# Fitting a minibinder to a Bacillus DUF3139 protein

The surface we set out to examine was built mostly from strands, with exposed hydrophobic side chains, scattered charges and a loop carrying a lysine and a tyrosine. It belonged to a DUF3139 domain-containing protein from Bacillus sp. M6-12, and a 78-residue minibinder covered it. Every structure was computed, and every verdict on binding was a prediction rather than a measurement.

The target: MVTPYAVSYYLNHGNPYHQYMVNKYIPPYIEEQGYTKEDIEMAGYIEPKYLINRDYLHGHYEVVFKDELDITYFYGVEKWNHKVKQFCERDTLRPDGVIDITKGNTKHLEKDCINSMDNRD

The starting binder: GRAVLKARAPKKKRKLFLRYLRQKYRQLRAKNPDYANLFELDYNDHPDFIDYYFIIDEGKFEIVEALVQRVLRAVAAQ

Folding the sequences together gives this model.
């Protein structure tokens, strides 16, 4: 029997294919950009709780860098060519725990980032 | 469309967060019936914290944000 909590658990873990592909392609990309484990405070796969750009697998890779602890960066994998792009949208963690949409430039924002909220339909 | 509010709290305080959220939301609904079904709640689990996702109908973001801020403050005071 699947309970409401079990359903929430499965939804939070996401599609195994998306998780596999995101975890396969994004960490090597981050290394290619010149980052090491020593630069990274936290990184991992997350399943978006909202629709994202249809050209990308429905799964994000989040990264928090040690020199910018309040900013979370997001990366995605294109569905067909498996190219990695950083998403332009970032999260800012406020001291009270609320998370805002980040505005402006931040230290690790890539110039060729893409908008994950475009092309969702 | 719907907006998403994210909030982060320590994983060790998950039960307290949810209890205060339920308590304060119940109080809010009792005062204003228009606040039924303000949000859907989901989350991402991390080793040391939980990110809570509040999925909110348009026009209700500020009310849910105020509620969540009160819950976070109450949790932090413990």
């Amino acid at each position: 029997m699947v309970t409401p909590y079990a359903v929430s658990y499965y939804l939070n873990h996401g599609n195994p294919y998306h998780q596999y592909m995101v975890n396969k392609y994004i960490p090597p990309y981050i290394e290619e950009q010149g980052y090491t484990k020593e630069d990274i405070e936290m990184a991992g796969y997350i399943e978006p709780k909202y629709l994202i750009n249809r050209d990308y697998l429905h799964g994000h890779y989040e990264v928090v860098f040690k020199d910018e602890l309040d900013i979370t960066y997001f990366y995605g994998v294109e569905k067909w060519n498996h190219k990695v792009k950083q998403f332009c949208e970032r999260d800012t963690l406020r001291p009270d725990g609320v998370i805002d949409i980040t505005k402006g430039n931040t230290k690790h924002l890539e110039k060729d980032c893409i908008n994950s909220m475009d092309n969702r339909d | 469309g719907r907006a998403v509010l994210k909030a982060r709290a320590p994983k060790k305080k998950r039960k307290l967060f949810l209890r205060y959220l339920r308590q304060k939301y119940r109080q809010l609904r009792a005062k204003n019936p228009d606040y039924a079904n303000l949000f859907e709640l989901d989350y991402n689990d991390h080793p040391d914290f939980i990110d809570y996702y509040f999925i909110i109908d348009e026009g209700k973001f500020e009310i849910v944000e105020a509620l969540v801020q009160r819950v976070l403050r109450a949790v932090a005071a413990q």

The binder's first strand made backbone hydrogen bonds with the target's Gly97 and Ile99. Its other strands reached the target's Met42, Ile46 and Lys49, while its second helix lay by the target's Gly97. In each trial, a script made substitutions in the current lead, which at first was this starting binder.

## Trial 1: Positions 4 and 60

We began with Val4 to Ile and Lys60 to His, and computed binding went up. In the first strand, valine had only grazed the target's Tyr50, whereas isoleucine, one carbon larger, rested against it. Loop position 60 made no lasting contact either way. Better hydrophobic packing was the likelier explanation, though the substitutions were not separated. Both entered the current lead.

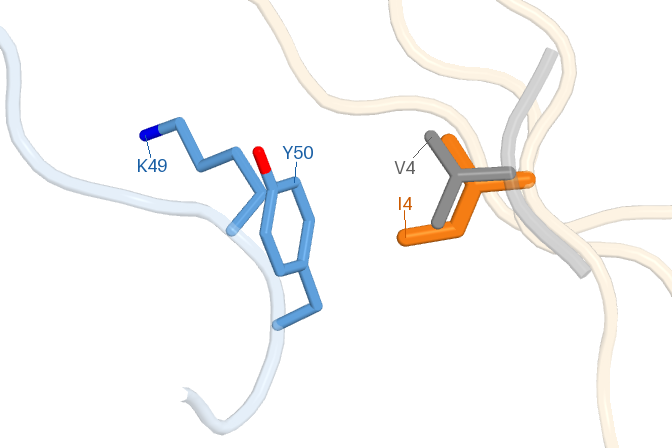
Val4 to Ile beside the target's Lys49 and Tyr50, with the old side chain gray, the new one orange and target residues blue. Dashes in these pictures mark polar contacts in a single prediction; some don't hold up in repeat predictions, and the text doesn't count them.

## Trial 2: Positions 44 and 73

With Asn44 to His and Arg73 to Ala, computed binding stayed about level. Asn44, in the second strand, had leaned on the target's Ile46 and hydrogen-bonded to its Lys49; histidine kept only the packing. Position 73, in the second helix, had no regular partner before or after. Neither substitution was kept.

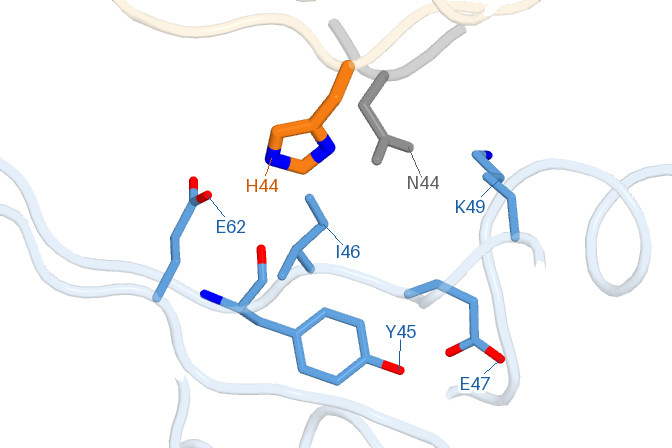
Asn44 to His near the target's Ile46, Lys49 and Glu62.

## Trial 3: Positions 6 and 46

Lys6 to Glu and His46 to Trp were predicted to weaken binding sharply. Lys6, in the first strand, had formed a salt bridge with the target's Asp91, and loop residue His46 had hydrogen-bonded to the target's Glu62. The variant could not be placed reliably. Glutamate may have repelled the aspartate, or tryptophan may have been too bulky. The current lead stood.

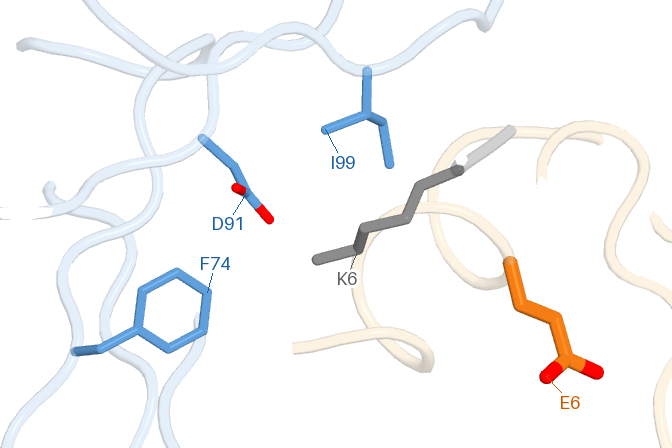
Lys6 to Glu, overlaid on the earlier pose, with the target's Phe74, Asp91 and Ile99.

## Trial 4: Positions 24 and 44

Next came Lys24 to Tyr and Asn44 to His, and computed binding rose greatly. Position 24, in the first helix, had no persistent contact as either residue, and His44 again kept the packing on the target's Ile46 without the hydrogen bond to its Lys49.

Elsewhere, the binder's Arg2 gained a backbone hydrogen bond to the target's Arg120, and its Lys6 now touched and hydrogen-bonded to the target's Tyr50. The binder's Asp42 lost its salt bridge to the target's Lys49, and its Tyr53 left that lysine too. This suggested a reseating that favored the first strand. Since His44 had brought no gain alongside Ala73, its value may have depended on its company. Both substitutions joined the current lead.

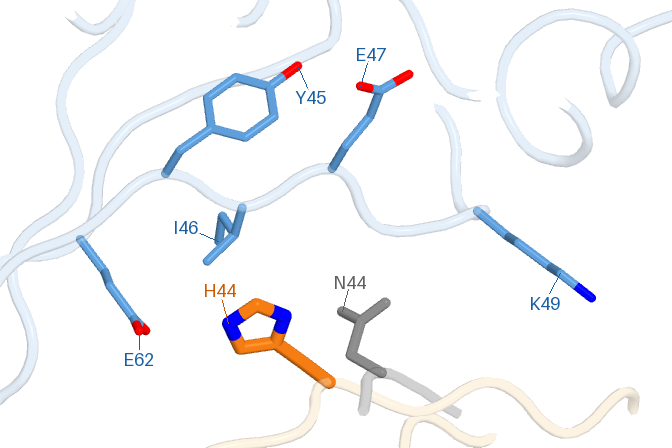
Asn44 to His among the target's Tyr45, Ile46, Glu47 and Lys49.

## Trial 5: Positions 55 and 72

Ile55 to Trp and Leu72 to Asn gave a design expected to be a weaker binder. In the third strand, tryptophan covered the target's Lys49 and Tyr50 as isoleucine had. In the second helix, asparagine traded leucine's packing on the target's Gly97 and Val98 for a hydrogen bond to its Asp96 backbone.

The binder gained polar contacts at the target's Glu47 and Lys49 but lost its new links to the target's Arg120 and, through Lys6, Tyr50. The added bonds apparently could not compensate, and we kept the current lead.

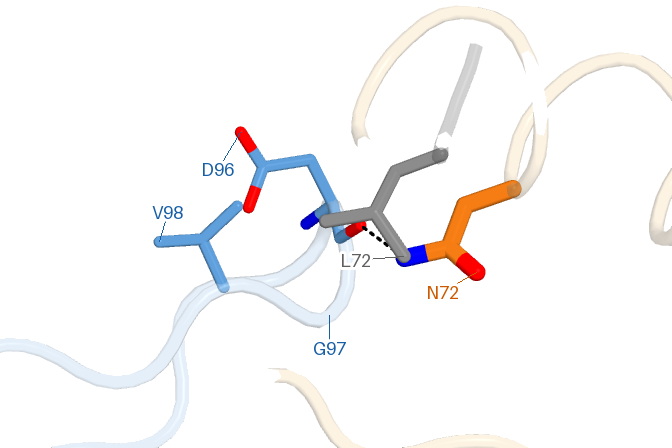
Leu72 to Asn beside the target's Asp96, Gly97 and Val98.

## Trial 6: Positions 1 and 57

Computed binding fell steeply with Gly1 to Asp and Asp57 to Leu. The terminal glycine had just brushed the target's Arg120 and Asp121, while loop residue Asp57 had no stable partner. No dependable pose emerged, and such sparse contacts did not explain the loss. The pair was dropped.

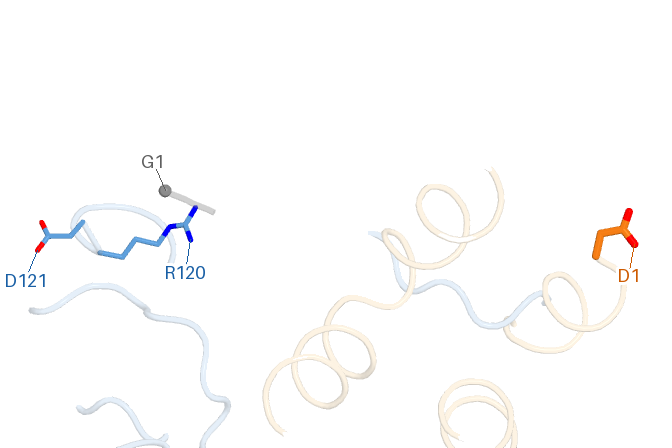
Gly1 to Asp, overlaid on the earlier pose, near the target's Arg120 and Asp121.

## Trial 7: Positions 57 and 72

Asp57 to Ser and Leu72 to Ser were predicted to weaken binding greatly. The complex became uncertain, so no new contacts could be read. Small, polar serine probably could not replace leucine against the target's Gly97 and Val98, although the loop substitution may also have contributed. Neither went forward.

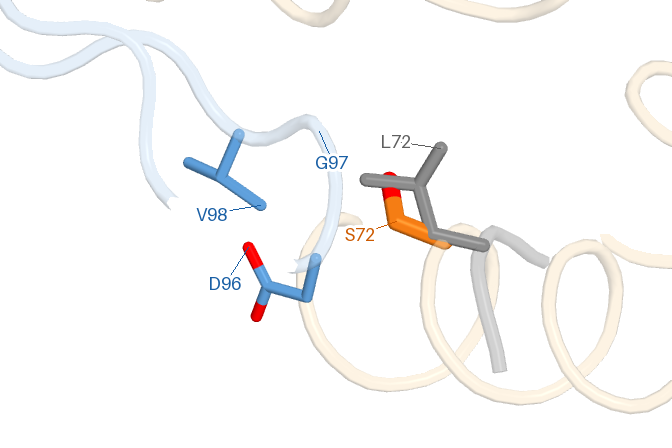
Leu72 to Ser next to the target's Asp96, Gly97 and Val98.

## Trial 8: Positions 40 and 53

After Glu40 to Asp and Tyr53 to Arg, computed binding went far down. Glu40, in the second strand, had scarcely reached the target's Lys49, but Tyr53, in the third, had lain against its Pro48 and Tyr50. With no trustworthy pose, we could only infer that a flexible, charged arginine suited those rings poorly, especially near a lysine. The current lead remained.

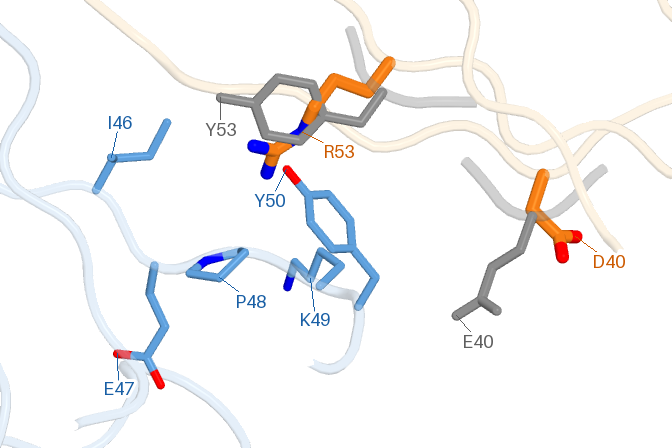
Tyr53 to Arg and Glu40 to Asp around the target's Pro48, Lys49 and Tyr50.

## Trial 9: Positions 49 and 72

The variant with Phe49 to Tyr and Leu72 to Tyr was expected to be a much weaker binder. The binder's Phe49, in the third strand, had rested on the target's Met42, and its Leu72 on the target's Gly97 and Val98. The new arrangement was unresolved. Either hydrophobic contact may have had little room for a larger side chain with a hydroxyl. Both substitutions were discarded.

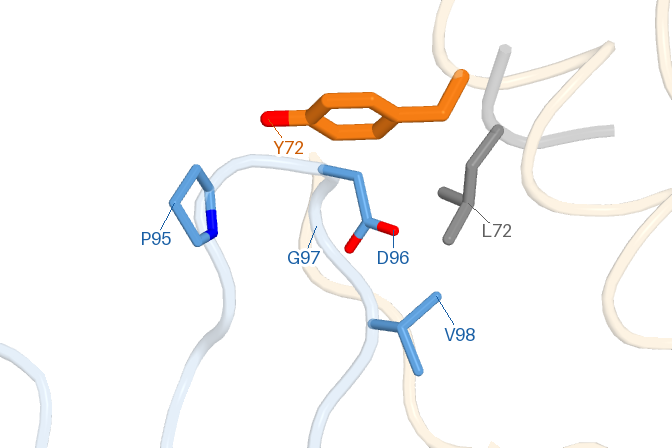
Leu72 to Tyr by the target's Pro95, Asp96, Gly97 and Val98.

## Trial 10: Positions 42 and 51

Asp42 to Met and Asp51 to Ser sent computed binding sharply down. The binder's Asp42 had hydrogen-bonded to the backbone of the target's Lys49, a job for which methionine is poorly equipped. Removing the third strand's Asp51 might have eased repulsion from the target's Glu62, but no convincing pose formed and any benefit was hidden. Both aspartates stayed.

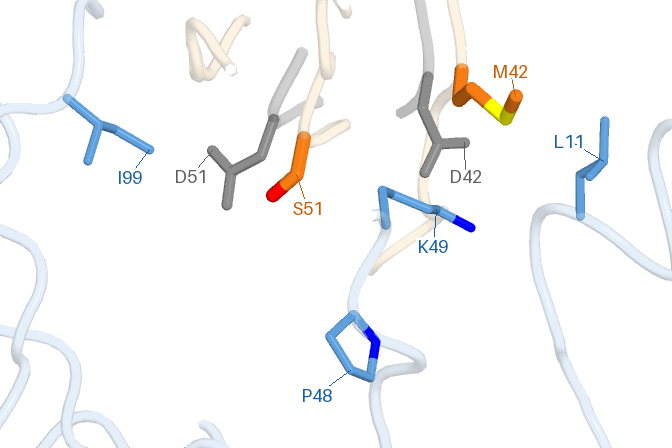
Asp42 to Met and Asp51 to Ser, with the target's Leu11, Pro48, Lys49 and Ile99.

## Trial 11: Positions 41 and 57

For Leu41 to Trp and Asp57 to Gln, the prediction was far weaker binding. Leu41, in the second strand, had only skimmed the target's Lys49, and neither new residue held a contact. Yet the binder's Asp42 lost its bond to that lysine's backbone, and its Tyr53 left the target's Pro48. The damage seemed indirect, perhaps through the shape of the binder's sheet. The variant was set aside.

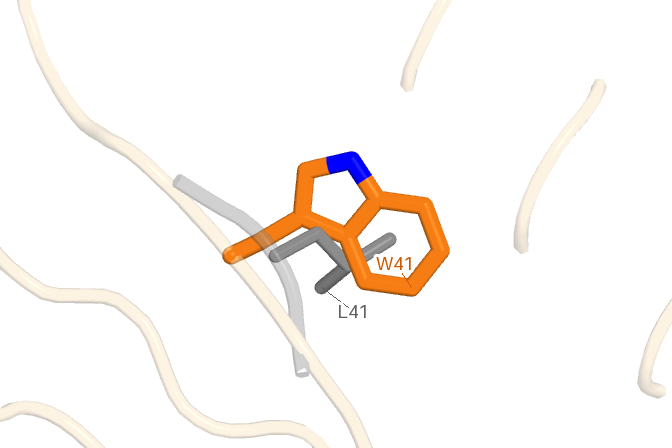
Leu41 to Trp, with no target residue near enough to draw.

## Trial 12: Positions 6 and 72

Lys6 to Phe together with Leu72 to Ser was predicted to weaken binding severely. Lysine had combined packing on the target's Ile99 with polar bonds to its Asp91 and Tyr50; phenylalanine could offer neither of those bonds. Serine again removed leucine's hydrophobic bulk. No reliable complex was obtained, either loss might have been responsible, and the current lead held.

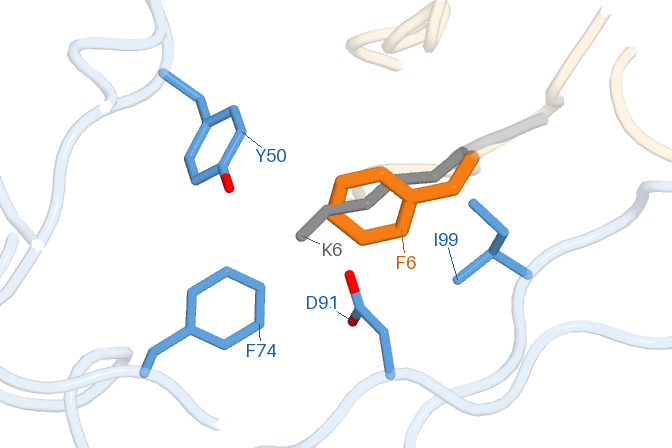
Lys6 to Phe, overlaid on the earlier pose, with the target's Tyr50, Phe74, Asp91 and Ile99.

## Trial 13: Positions 1 and 49

When we tried Gly1 to Ser and Phe49 to Met, computed binding dropped a long way. Neither new residue stayed in touch with the target, so phenylalanine's packing on the target's Met42 was gone. The binder's Arg2 also released the target's Arg120, and its Ile55 left the target's Tyr50. Flexible methionine may have been a poor stand-in for a flat ring, though serine could have disturbed the terminus. Neither was retained.

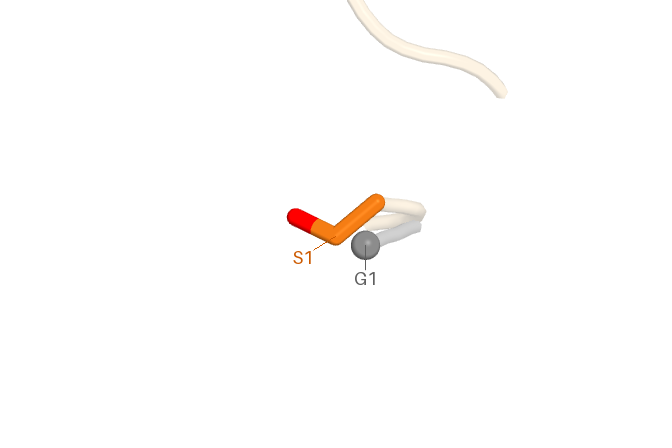
Gly1 to Ser, with the old binder overlaid on the new pose and no target residue within drawing range.

## Trial 14: Positions 42 and 44

A much weaker binder was expected from Asp42 to Glu and His44 to Phe. Glutamate kept the charge but lost the backbone hydrogen bond and hardly met the target's Lys49, suggesting that length mattered. Phenylalanine still lay on the target's Ile46. The binder's Arg2 and Lys6 also let go of the target's Arg120 and Tyr50, respectively. The current lead was unchanged.

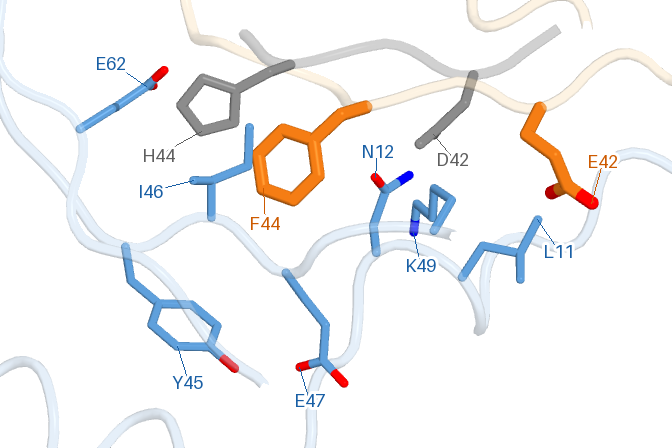
His44 to Phe and Asp42 to Glu near the target's Ile46, Glu47 and Lys49.

## Trial 15: Positions 4 and 6

Ile4 to Val and Lys6 to His lowered computed binding greatly. Both original side chains had touched the target's Tyr50, and the variant found no credible placement. Valine offered less hydrophobic surface, while histidine, shorter than lysine and mostly neutral, probably could not sustain the salt bridge to the target's Asp91. We kept neither.

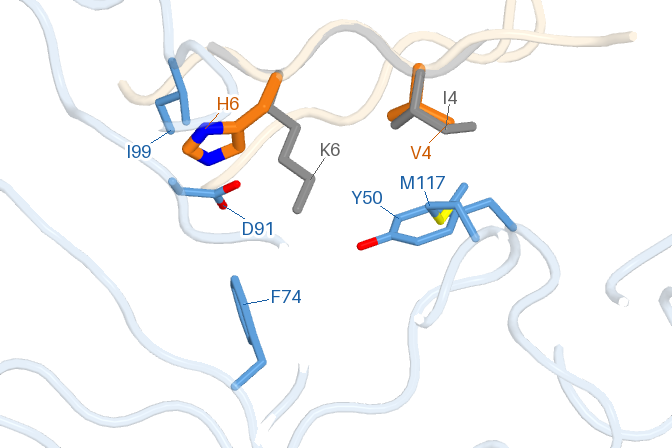
Lys6 to His and Ile4 to Val, overlaid on the earlier pose, with the target's Tyr50, Asp91 and Ile99.

## Trial 16: Positions 6 and 41

Lys6 to Gln and Leu41 to Lys were predicted to weaken binding by a wide margin. Again the pose was uncertain. Glutamine could make hydrogen bonds but had no charge for the target's Asp91, and the new lysine may have unsettled the second strand. Every replacement of Lys6 had fared badly, although always with a second substitution. This pair was also left behind.

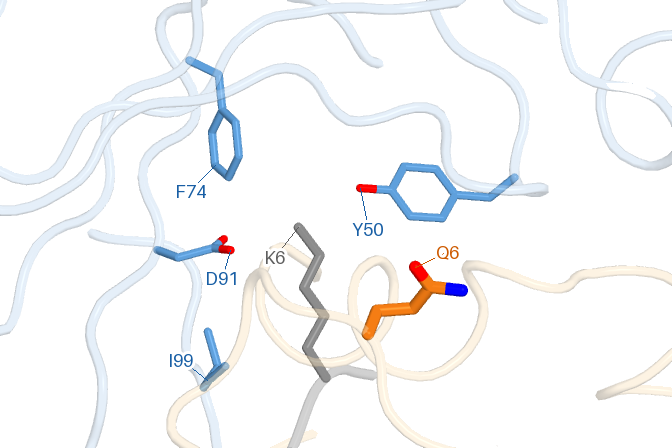
Lys6 to Gln, overlaid on the earlier pose, beside the target's Tyr50, Asp91 and Ile99.

## Trial 17: Positions 4 and 44

Ile4 to Val and His44 to Asn restored two starting residues, and computed binding went down steeply. Valine still met the target's Tyr50, and asparagine its Ile46. But the reseating of trial 4 was undone: the binder's Asp42 salt bridge and Tyr53 packing returned to the target's Lys49, while its Arg2 and Lys6 lost the target's Arg120 and Tyr50. Tyr24 and His60 therefore seemed insufficient without at least one of Ile4 and His44. The reversal was not adopted.

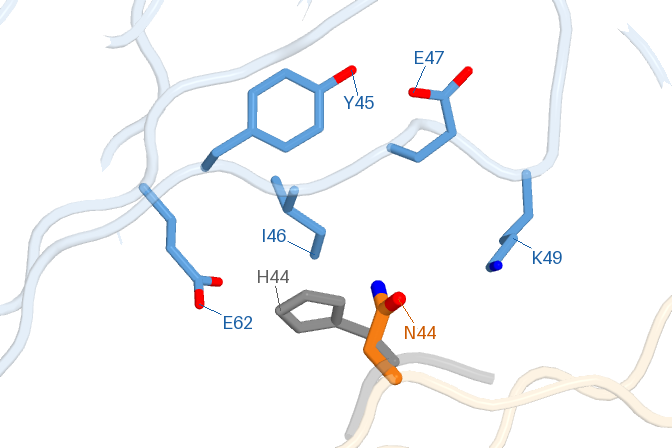
His44 to Asn alongside the target's Ile46, Lys49 and Glu62.

## What the target asked of a binder

The best design came from trial 4 and carried Val4 to Ile, Lys24 to Tyr, Asn44 to His and Lys60 to His. Its modelled interface was confident, and it was expected to be a far stronger binder than the start.

The final binder: GRAILKARAPKKKRKLFLRYLRQYYRQLRAKNPDYANLFELDYHDHPDFIDYYFIIDEGHFEIVEALVQRVLRAVAAQ

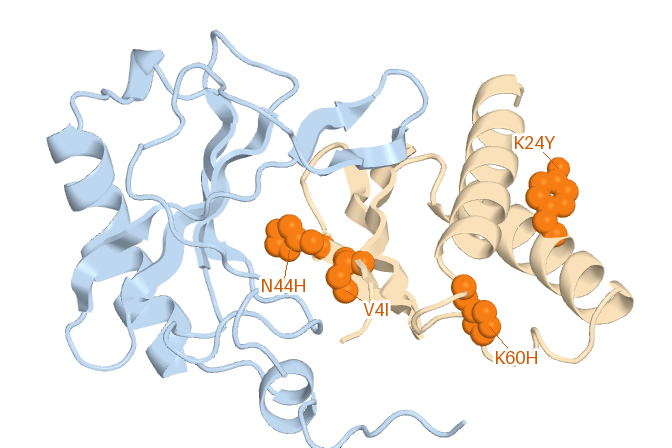
The final complex, with the target pale blue, the binder pale orange and side chains differing from the start as orange spheres.

Although substitutions always came in pairs, the predictions favored a consistent picture. The binder's first strand paired with the target's Gly97 and Ile99, presenting a hydrophobic isoleucine at position 4 to the target's Tyr50 and a long, positive lysine at 6 to its Tyr50 and Asp91. Across the binder's sheet, they favored a short aspartate at 42 for the target's Lys49 backbone and histidines at 44 and 46 by its Ile46 and Glu62. Further packing came from binder Phe49 on target Met42, binder Tyr53 and Ile55 along the target's Pro48 to Tyr50 loop, and binder Leu72 on target Gly97 and Val98.

The predictions argued against removing the charge at binder position 6, making 53 charged or 72 polar, and seeking a salt bridge to the target's Lys49 at the first strand's expense. They also favored leaving the binder's Gly1, Leu41 and Asp57 alone: these had little or no contact with the target, yet every variant that altered one was predicted to bind far more weakly.